Redesigning a nanobody against a DUF317 protein

The target is a DUF317 domain-containing protein from Streptomycetaceae, or possibly one domain of it: MNAAATLLPAVVRPAVEDRHWLSSDHCAAPVLDLLDALGWAIAETPEANVHATSPDGGVYVGWLPEDPSAWAREIVWRVQVLPADGDVWVQEFGIHTPSEAVAGFLAALVTHSSR

The starting binder is a nanobody: QVQLQESGGGLVQAGGSLRLSCTTSGFTFKYAYMSWFRQAPGEEREFVGAIRSLGGITDYADSVEGRFTISRDNAKNTFYLQMNSLKTEDTAVYYCARNPFRRLARDPNNPLAVWGQGTQVTVSS

The target site combines hydrophobic side chains (Ala29, Leu32, Trp63, Pro65, Trp71, Ile95) with His26 and several acids (Asp25, Asp33, Glu44, Glu66). Numbering runs sequentially along each chain and follows no antibody scheme. Every structure and binding verdict here comes from prediction, not measurement. Replacements are always made in the parent, meaning the best binder so far.

Binder Tyr31 rests on target Ala29 and Leu32, and binder Leu54 on target Glu44. Binder Phe101 nestles among target His26, Trp63, Pro65, Trp71 and Val76. How do Y31D, L54H and F101K together look for binding? Poor: predicted binding deteriorates sharply, and no reliable complex emerges. Putting charges against nonpolar surfaces is a likely cause.

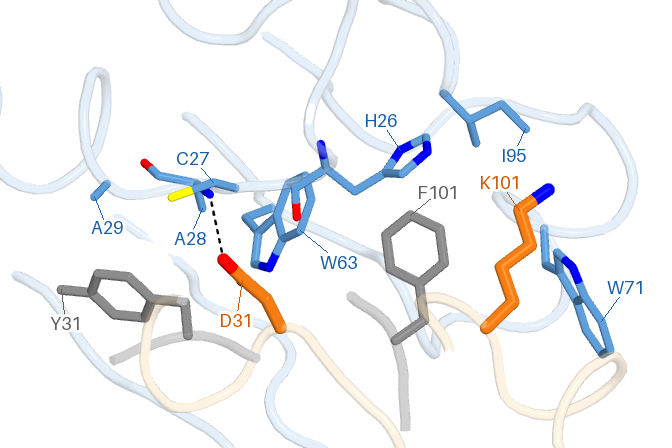
F101K and Y31D, with old side chains gray, new ones orange, and target residues including His26, Ala29 and Trp63 blue. These views use one predicted model apiece and draw its polar contacts as dashes; only those that persist from model to model count as bonds in the text.

Y31R comes next, with R103A in CDR3, where Arg103 hydrogen-bonds to target Pro65 and Glu66, forms a salt bridge with that glutamate and leans on target Trp71. How does this variant compare with the parent? It is predicted to bind far worse and has no dependable pose. Alanine cannot keep the salt bridge, though losing the tyrosine ring may also matter.

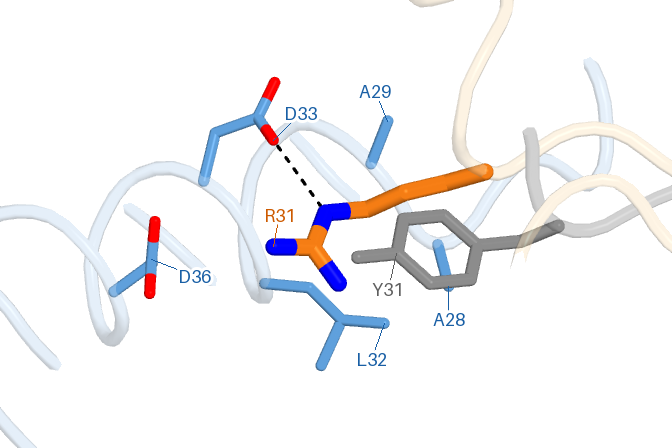
Y31R beside target Ala29, Leu32 and Asp33.

Leu54 in CDR2 touches target Glu44, and Leu112 in CDR3 touches target His26. Would a variant with L54R and L112F bind more weakly or more strongly? More strongly, the prediction says, and it becomes the parent. Arg54 forms a salt bridge with target Glu44, while Phe112 reaches target Ile95 as well as His26. Charge pairing, broader packing or both could explain the gain.

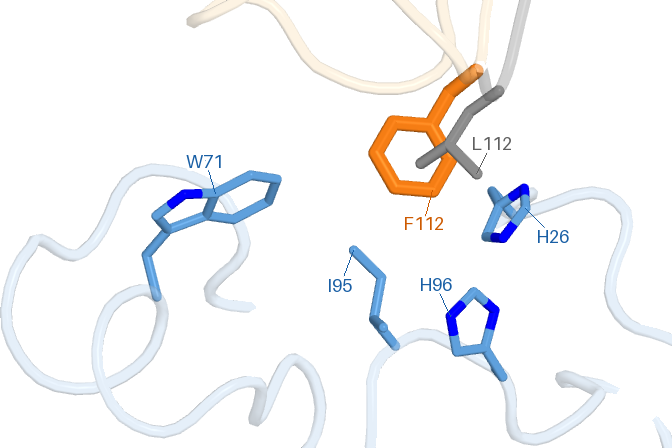
L112F near target His26, Trp71 and Ile95.

Arg98 in CDR3 hydrogen-bonds to the backbone of target Asp25, while binder Arg103 engages target Pro65, Glu66 and Trp71. How does R98K with R103G look? Unfavorable: modelled binding falls steeply, leaving the binder's placement uncertain. Lysine keeps the charge but has less reach, and glycine gives up side-chain packing and may loosen the loop.

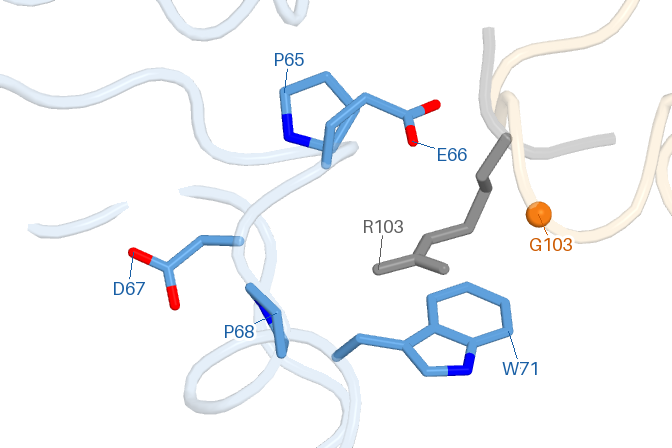
R103G beside target Pro65, Glu66 and Trp71.

R98A alters the binder's link to target Asp25, and F112L alters its contact with target His26 and Ile95. Following both, how does the binder compare with the parent? Its computed binding is much worse. There is no trustworthy structure to inspect, but alanine cannot make arginine's side-chain hydrogen bond, and leucine offers less surface than phenylalanine.

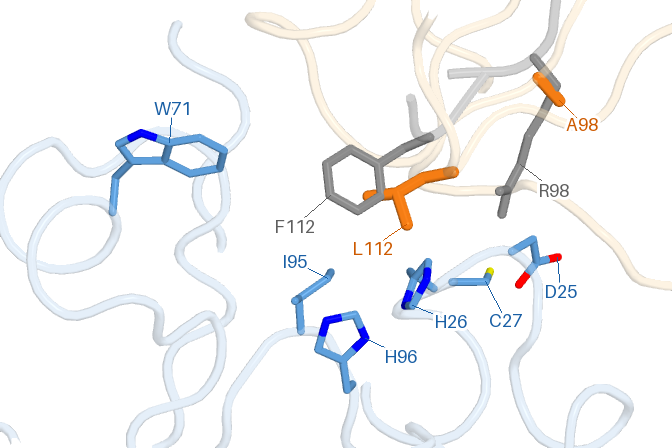
F112L and R98A with target Asp25, His26 and Ile95.

Binder Arg52 and Arg54 both pair with target Glu44, and binder Phe101 now sits among target His26, Trp63, Pro65, Trp71 and Ile95. Would R52P, R54K and F101D weaken binding or strengthen it? They are expected to weaken it greatly, and no clear pose results. Burying aspartate among rings is probably costly, and proline may also distort CDR2.

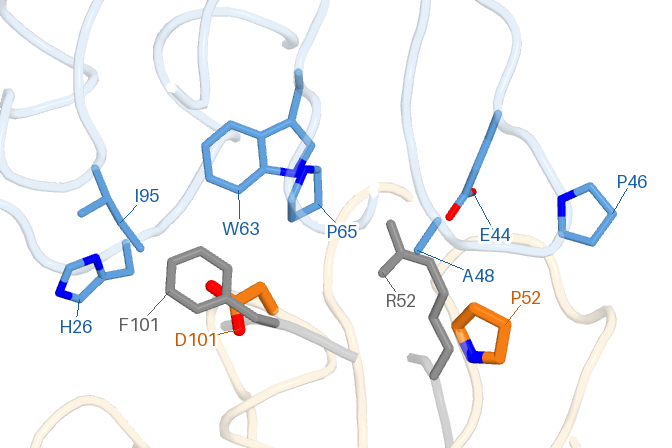
F101D and R52P with target His26, Glu44 and Trp63.

Ser53 and Gly55 in CDR2 have no lasting target contact, while Leu104 in CDR3 lies against target Trp71. How do S53G, G55D and L104G look? Promising: predicted binding improves, and all three pass into the parent. None of the new residues touches the target steadily. Binder Arg54 gains packing against target Glu44, while binder Arg52 loses its salt bridge there. These contacts do not readily explain the gain.

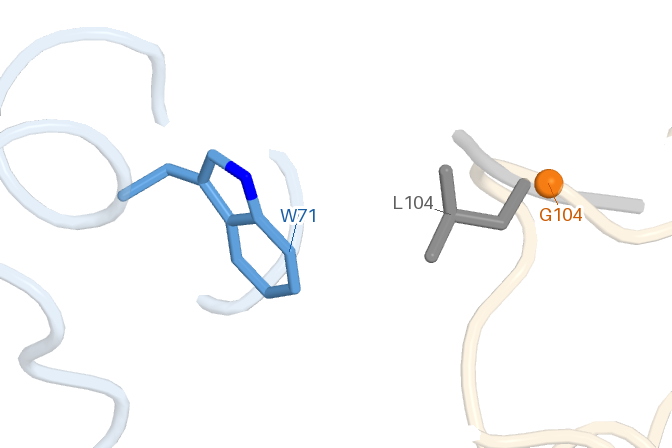
L104G beside target Trp71.

Ala105 in CDR3 makes no steady contact, whereas binder Phe112 now meets target His26, Trp71 and Ile95. Following A105Y and F112Y, how does the binder compare? It binds better in the model and becomes the parent. Tyr112 keeps the same partners, Tyr105 finds no regular one, and binder Arg102 loses a hydrogen bond to the backbone of target Pro46. The cause is unclear, and neither tyrosine can take sole credit.

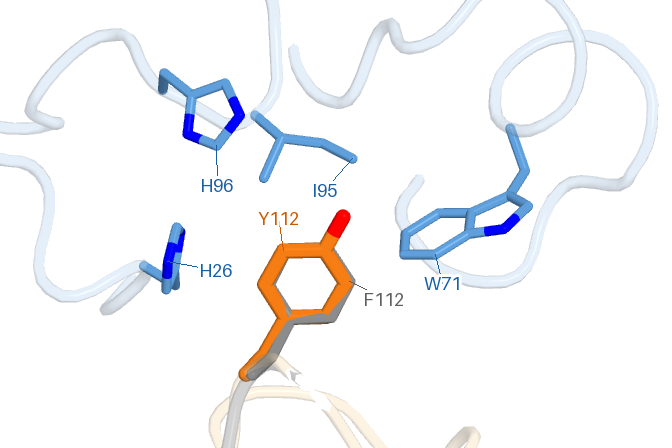
F112Y with target His26, Trp71 and Ile95.

In CDR1, Tyr33 grazes target Ala48 and Met34 has no stable target partner. Binder Tyr112 covers target His26, Trp71 and Ile95. Would a variant with Y33F, M34L and Y112L be weaker or stronger? Weaker, by prediction. Phe33 still grazes target Ala48 and binder Arg52 regains its salt bridge, but Leu112 holds only target Ile95. The reduced packing plausibly contributes.

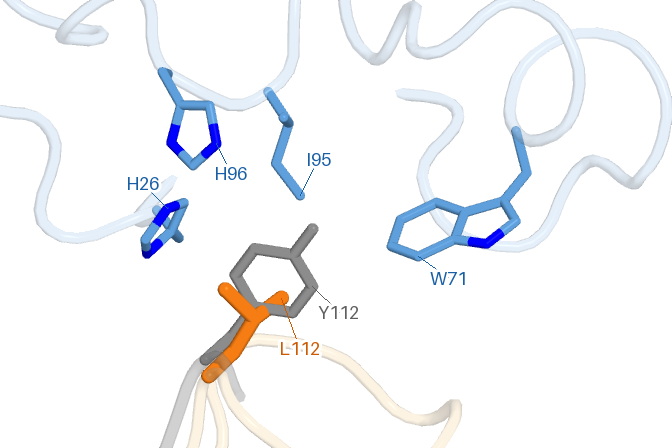
Y112L near target His26, Trp71 and Ile95.

Thr28 in CDR1 touches target Ala29, binder Asp55 has no steady contact, and binder Tyr112 lies on target His26, Trp71 and Ile95. How do T28P, D55R and Y112L look? Poor: computed binding drops heavily, with no convincing complex. Proline's rigidity, the charge reversal and the missing ring could each play a part.

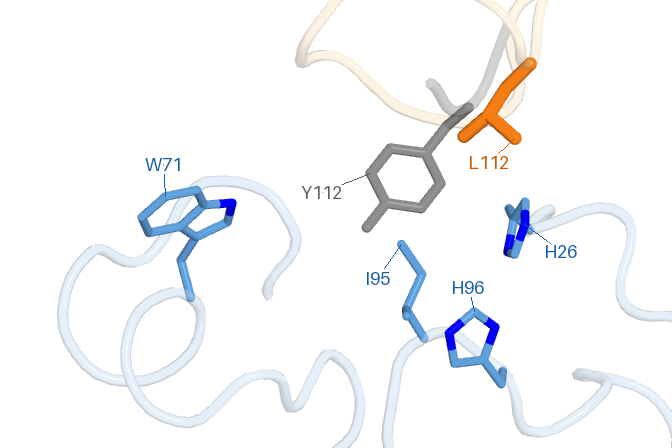
Y112L with target His26, Trp71, Ile95 and His96.

Binder Arg98 bonds to the backbone of target Asp25, and Pro100 in CDR3 rests on target His26. After R98N and P100Y, how does the binder compare with the parent? It is predicted to bind worse. Tyr100 touches target His26 and Cys27, and binder Lys30 and Arg52 gain salt bridges to target Asp33 and Glu44, respectively. However, the shorter Asn98 loses hold of the target, which may outweigh those additions.

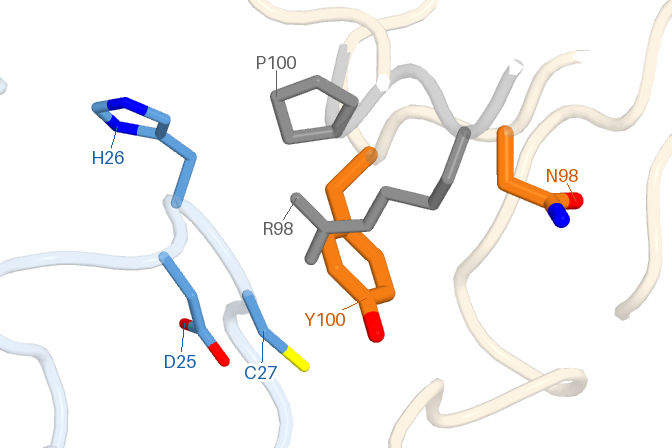
P100Y and R98N beside target Asp25, His26 and Cys27.

Binder Arg103 pairs with target Glu66 and contacts target Pro65 and Trp71, while binder Tyr112 meets target His26, Trp71 and Ile95. Would R103E with Y112F bind more weakly or more strongly? Far more weakly in the model, with no settled pose. Phenylalanine served at 112 in earlier parents, so suspicion falls on repulsion between the new Glu103 and target Glu66.

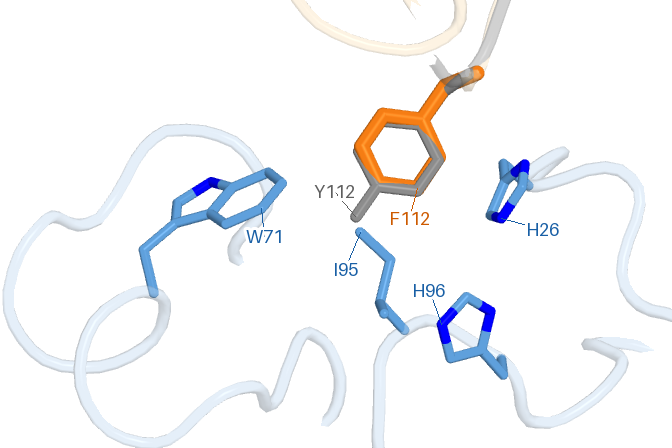
Y112F near target His26, Trp71 and Ile95.

Binder Arg54 pairs with target Glu44, binder Arg98 bonds to target Asp25, and binder Phe101 occupies the patch around target Trp63. How do R54K, R98H and F101S look? Unfavorable: predicted binding deteriorates greatly, and the binder cannot be placed with confidence. Small, polar serine probably leaves that patch unfilled, while both arginine contacts are also at risk.

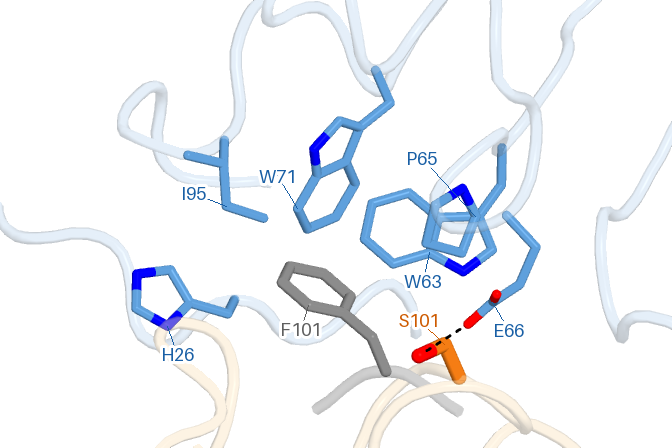
F101S among target His26, Trp63, Pro65 and Trp71.

Binder Tyr33 brushes target Ala48, binder Arg54 pairs with target Glu44, and binder Tyr112 covers target His26, Trp71 and Ile95. Following Y33F, R54L and Y112L, how does the binder compare? Its modelled binding is far worse. Phe33 still brushes target Ala48, Leu54 touches target Glu44 and Ala48 without a salt bridge, and Leu112 only skims the surface. Binder Tyr31 and Arg103 also lose hydrogen bonds. New polar contacts from binder Lys30 and Arg52 apparently cannot compensate.

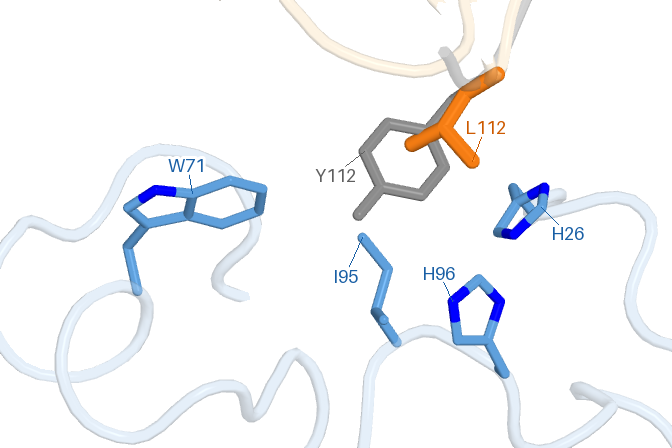
Y112L beside target His26, Ile95 and His96.

Binder Tyr31 lies on target Ala29 and Leu32 and, in this parent, hydrogen-bonds to target Asp33. Binder Arg98 holds the backbone of target Asp25. Would Y31D with R98G be weaker or stronger? Much weaker is the prediction, and no credible pose appears. The new aspartate may be repelled by target Asp33, and glycine has no side chain to offer target Asp25.

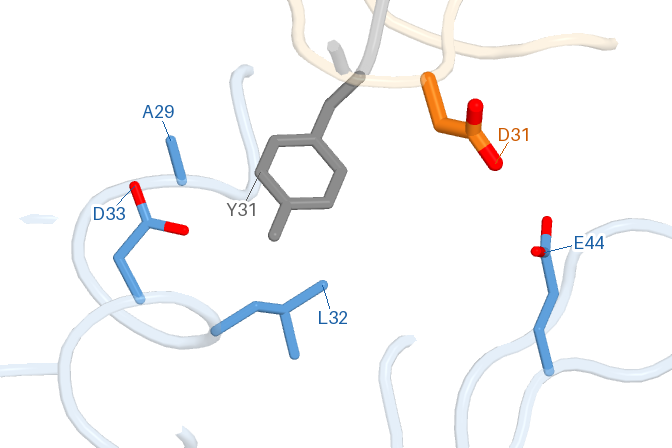
Y31D near target Ala29, Leu32 and Asp33, with the variant laid onto the parent's pose.

Gly26 in CDR1 just reaches target Asp25, while binder Tyr31 engages target Ala29, Leu32 and Asp33. How do G26Y and Y31V look? Poor: computed binding declines sharply. The binder shifts, with Tyr26 against target Cys27 and Ala29 and Val31 lacking a steady partner. Its N-terminus gains contacts, but CDR3 loses some with target Ala48, Trp63 and Pro65. Moving bulk along CDR1 may pull CDR3 from its seat.

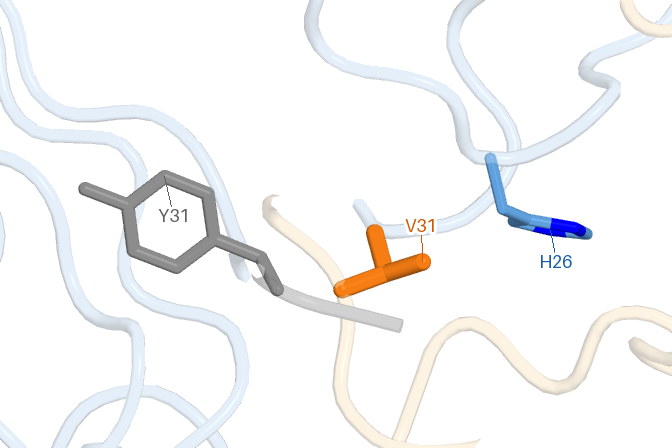
Y31V and target His26, with the parent laid onto the variant's pose.

R54L and Y112L restore the starting leucines where the parent meets target Glu44 and target His26, Trp71 and Ile95, respectively. How does this variant compare? It is expected to bind far worse. Leu54 moves to target Pro46 and Ala48, Leu112 keeps only target His26, and binder Tyr31 loses target Ala29 and Asp33. Despite some new contacts elsewhere, this suggests that the arginine, the ring or both matter.

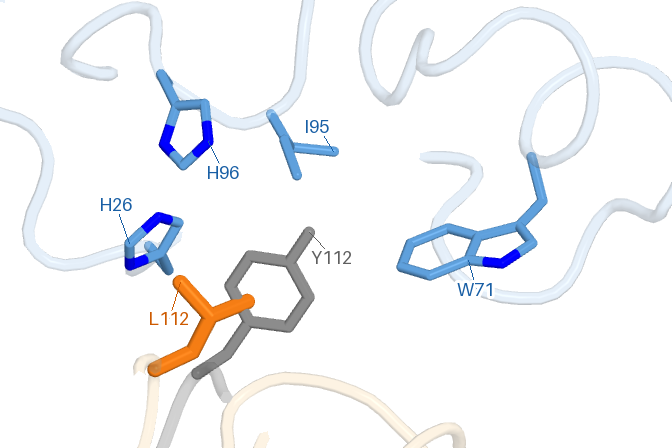
Y112L with target His26, Trp71 and Ile95.

Binder Asp55 has no consistent target partner, while binder Tyr112 contacts target His26, Trp71 and Ile95. Would D55G with Y112L be weaker or stronger? Far weaker, according to the prediction. Leu112 loses target Trp71, and binder Arg54 loses its packing on target Glu44, although binder Arg102 regains its bond to target Pro46. The missing ring probably hurts, and Asp55 may support CDR2 indirectly.

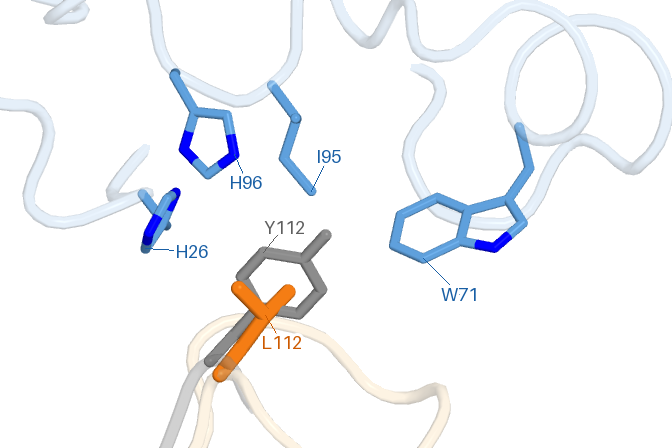
Y112L among target His26, Trp71, Ile95 and His96.

The best design carries S53G, L54R, G55D, L104G, A105Y and L112Y, and is predicted to bind far better than the starting nanobody, with a confidently modelled interface: QVQLQESGGGLVQAGGSLRLSCTTSGFTFKYAYMSWFRQAPGEEREFVGAIRGRDGITDYADSVEGRFTISRDNAKNTFYLQMNSLKTEDTAVYYCARNPFRRGYRDPNNPYAVWGQGTQVTVSS

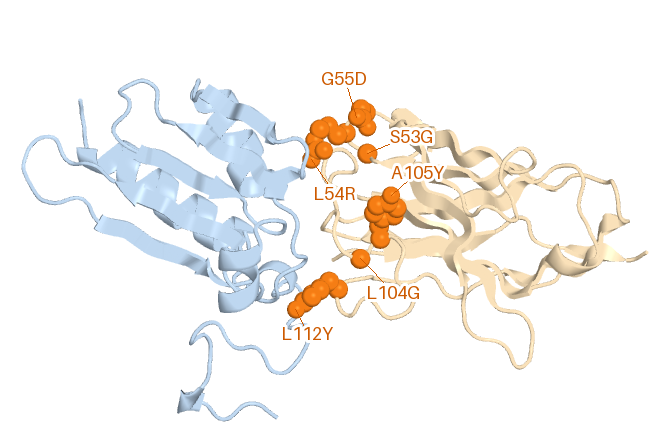
The final complex, with the target pale blue, the binder pale orange and side chains that differ from the start as orange spheres.

The predictions favor an interface carried by CDR3, with Phe101 in the target's tryptophan-rich patch and an aromatic residue at 112 over target His26, Trp71 and Ile95. They also favor arginine at binder position 98 for the backbone of target Asp25, at 103 for target Glu66 and at 54 for target Glu44. In CDR1, tyrosine at 31 combines nonpolar packing with a hydrogen bond to target Asp33. Binder Gly53, Asp55, Gly104 and Tyr105 accompany gains without steady contacts of their own.

The predictions disfavor variants with charged or small polar residues at binder position 101, an acid at 103, a return to leucine at 54 or 112, or any tested substitute for Tyr31, Arg98 or Arg103. Because every variant combines replacements, each preference at a single position remains an inference.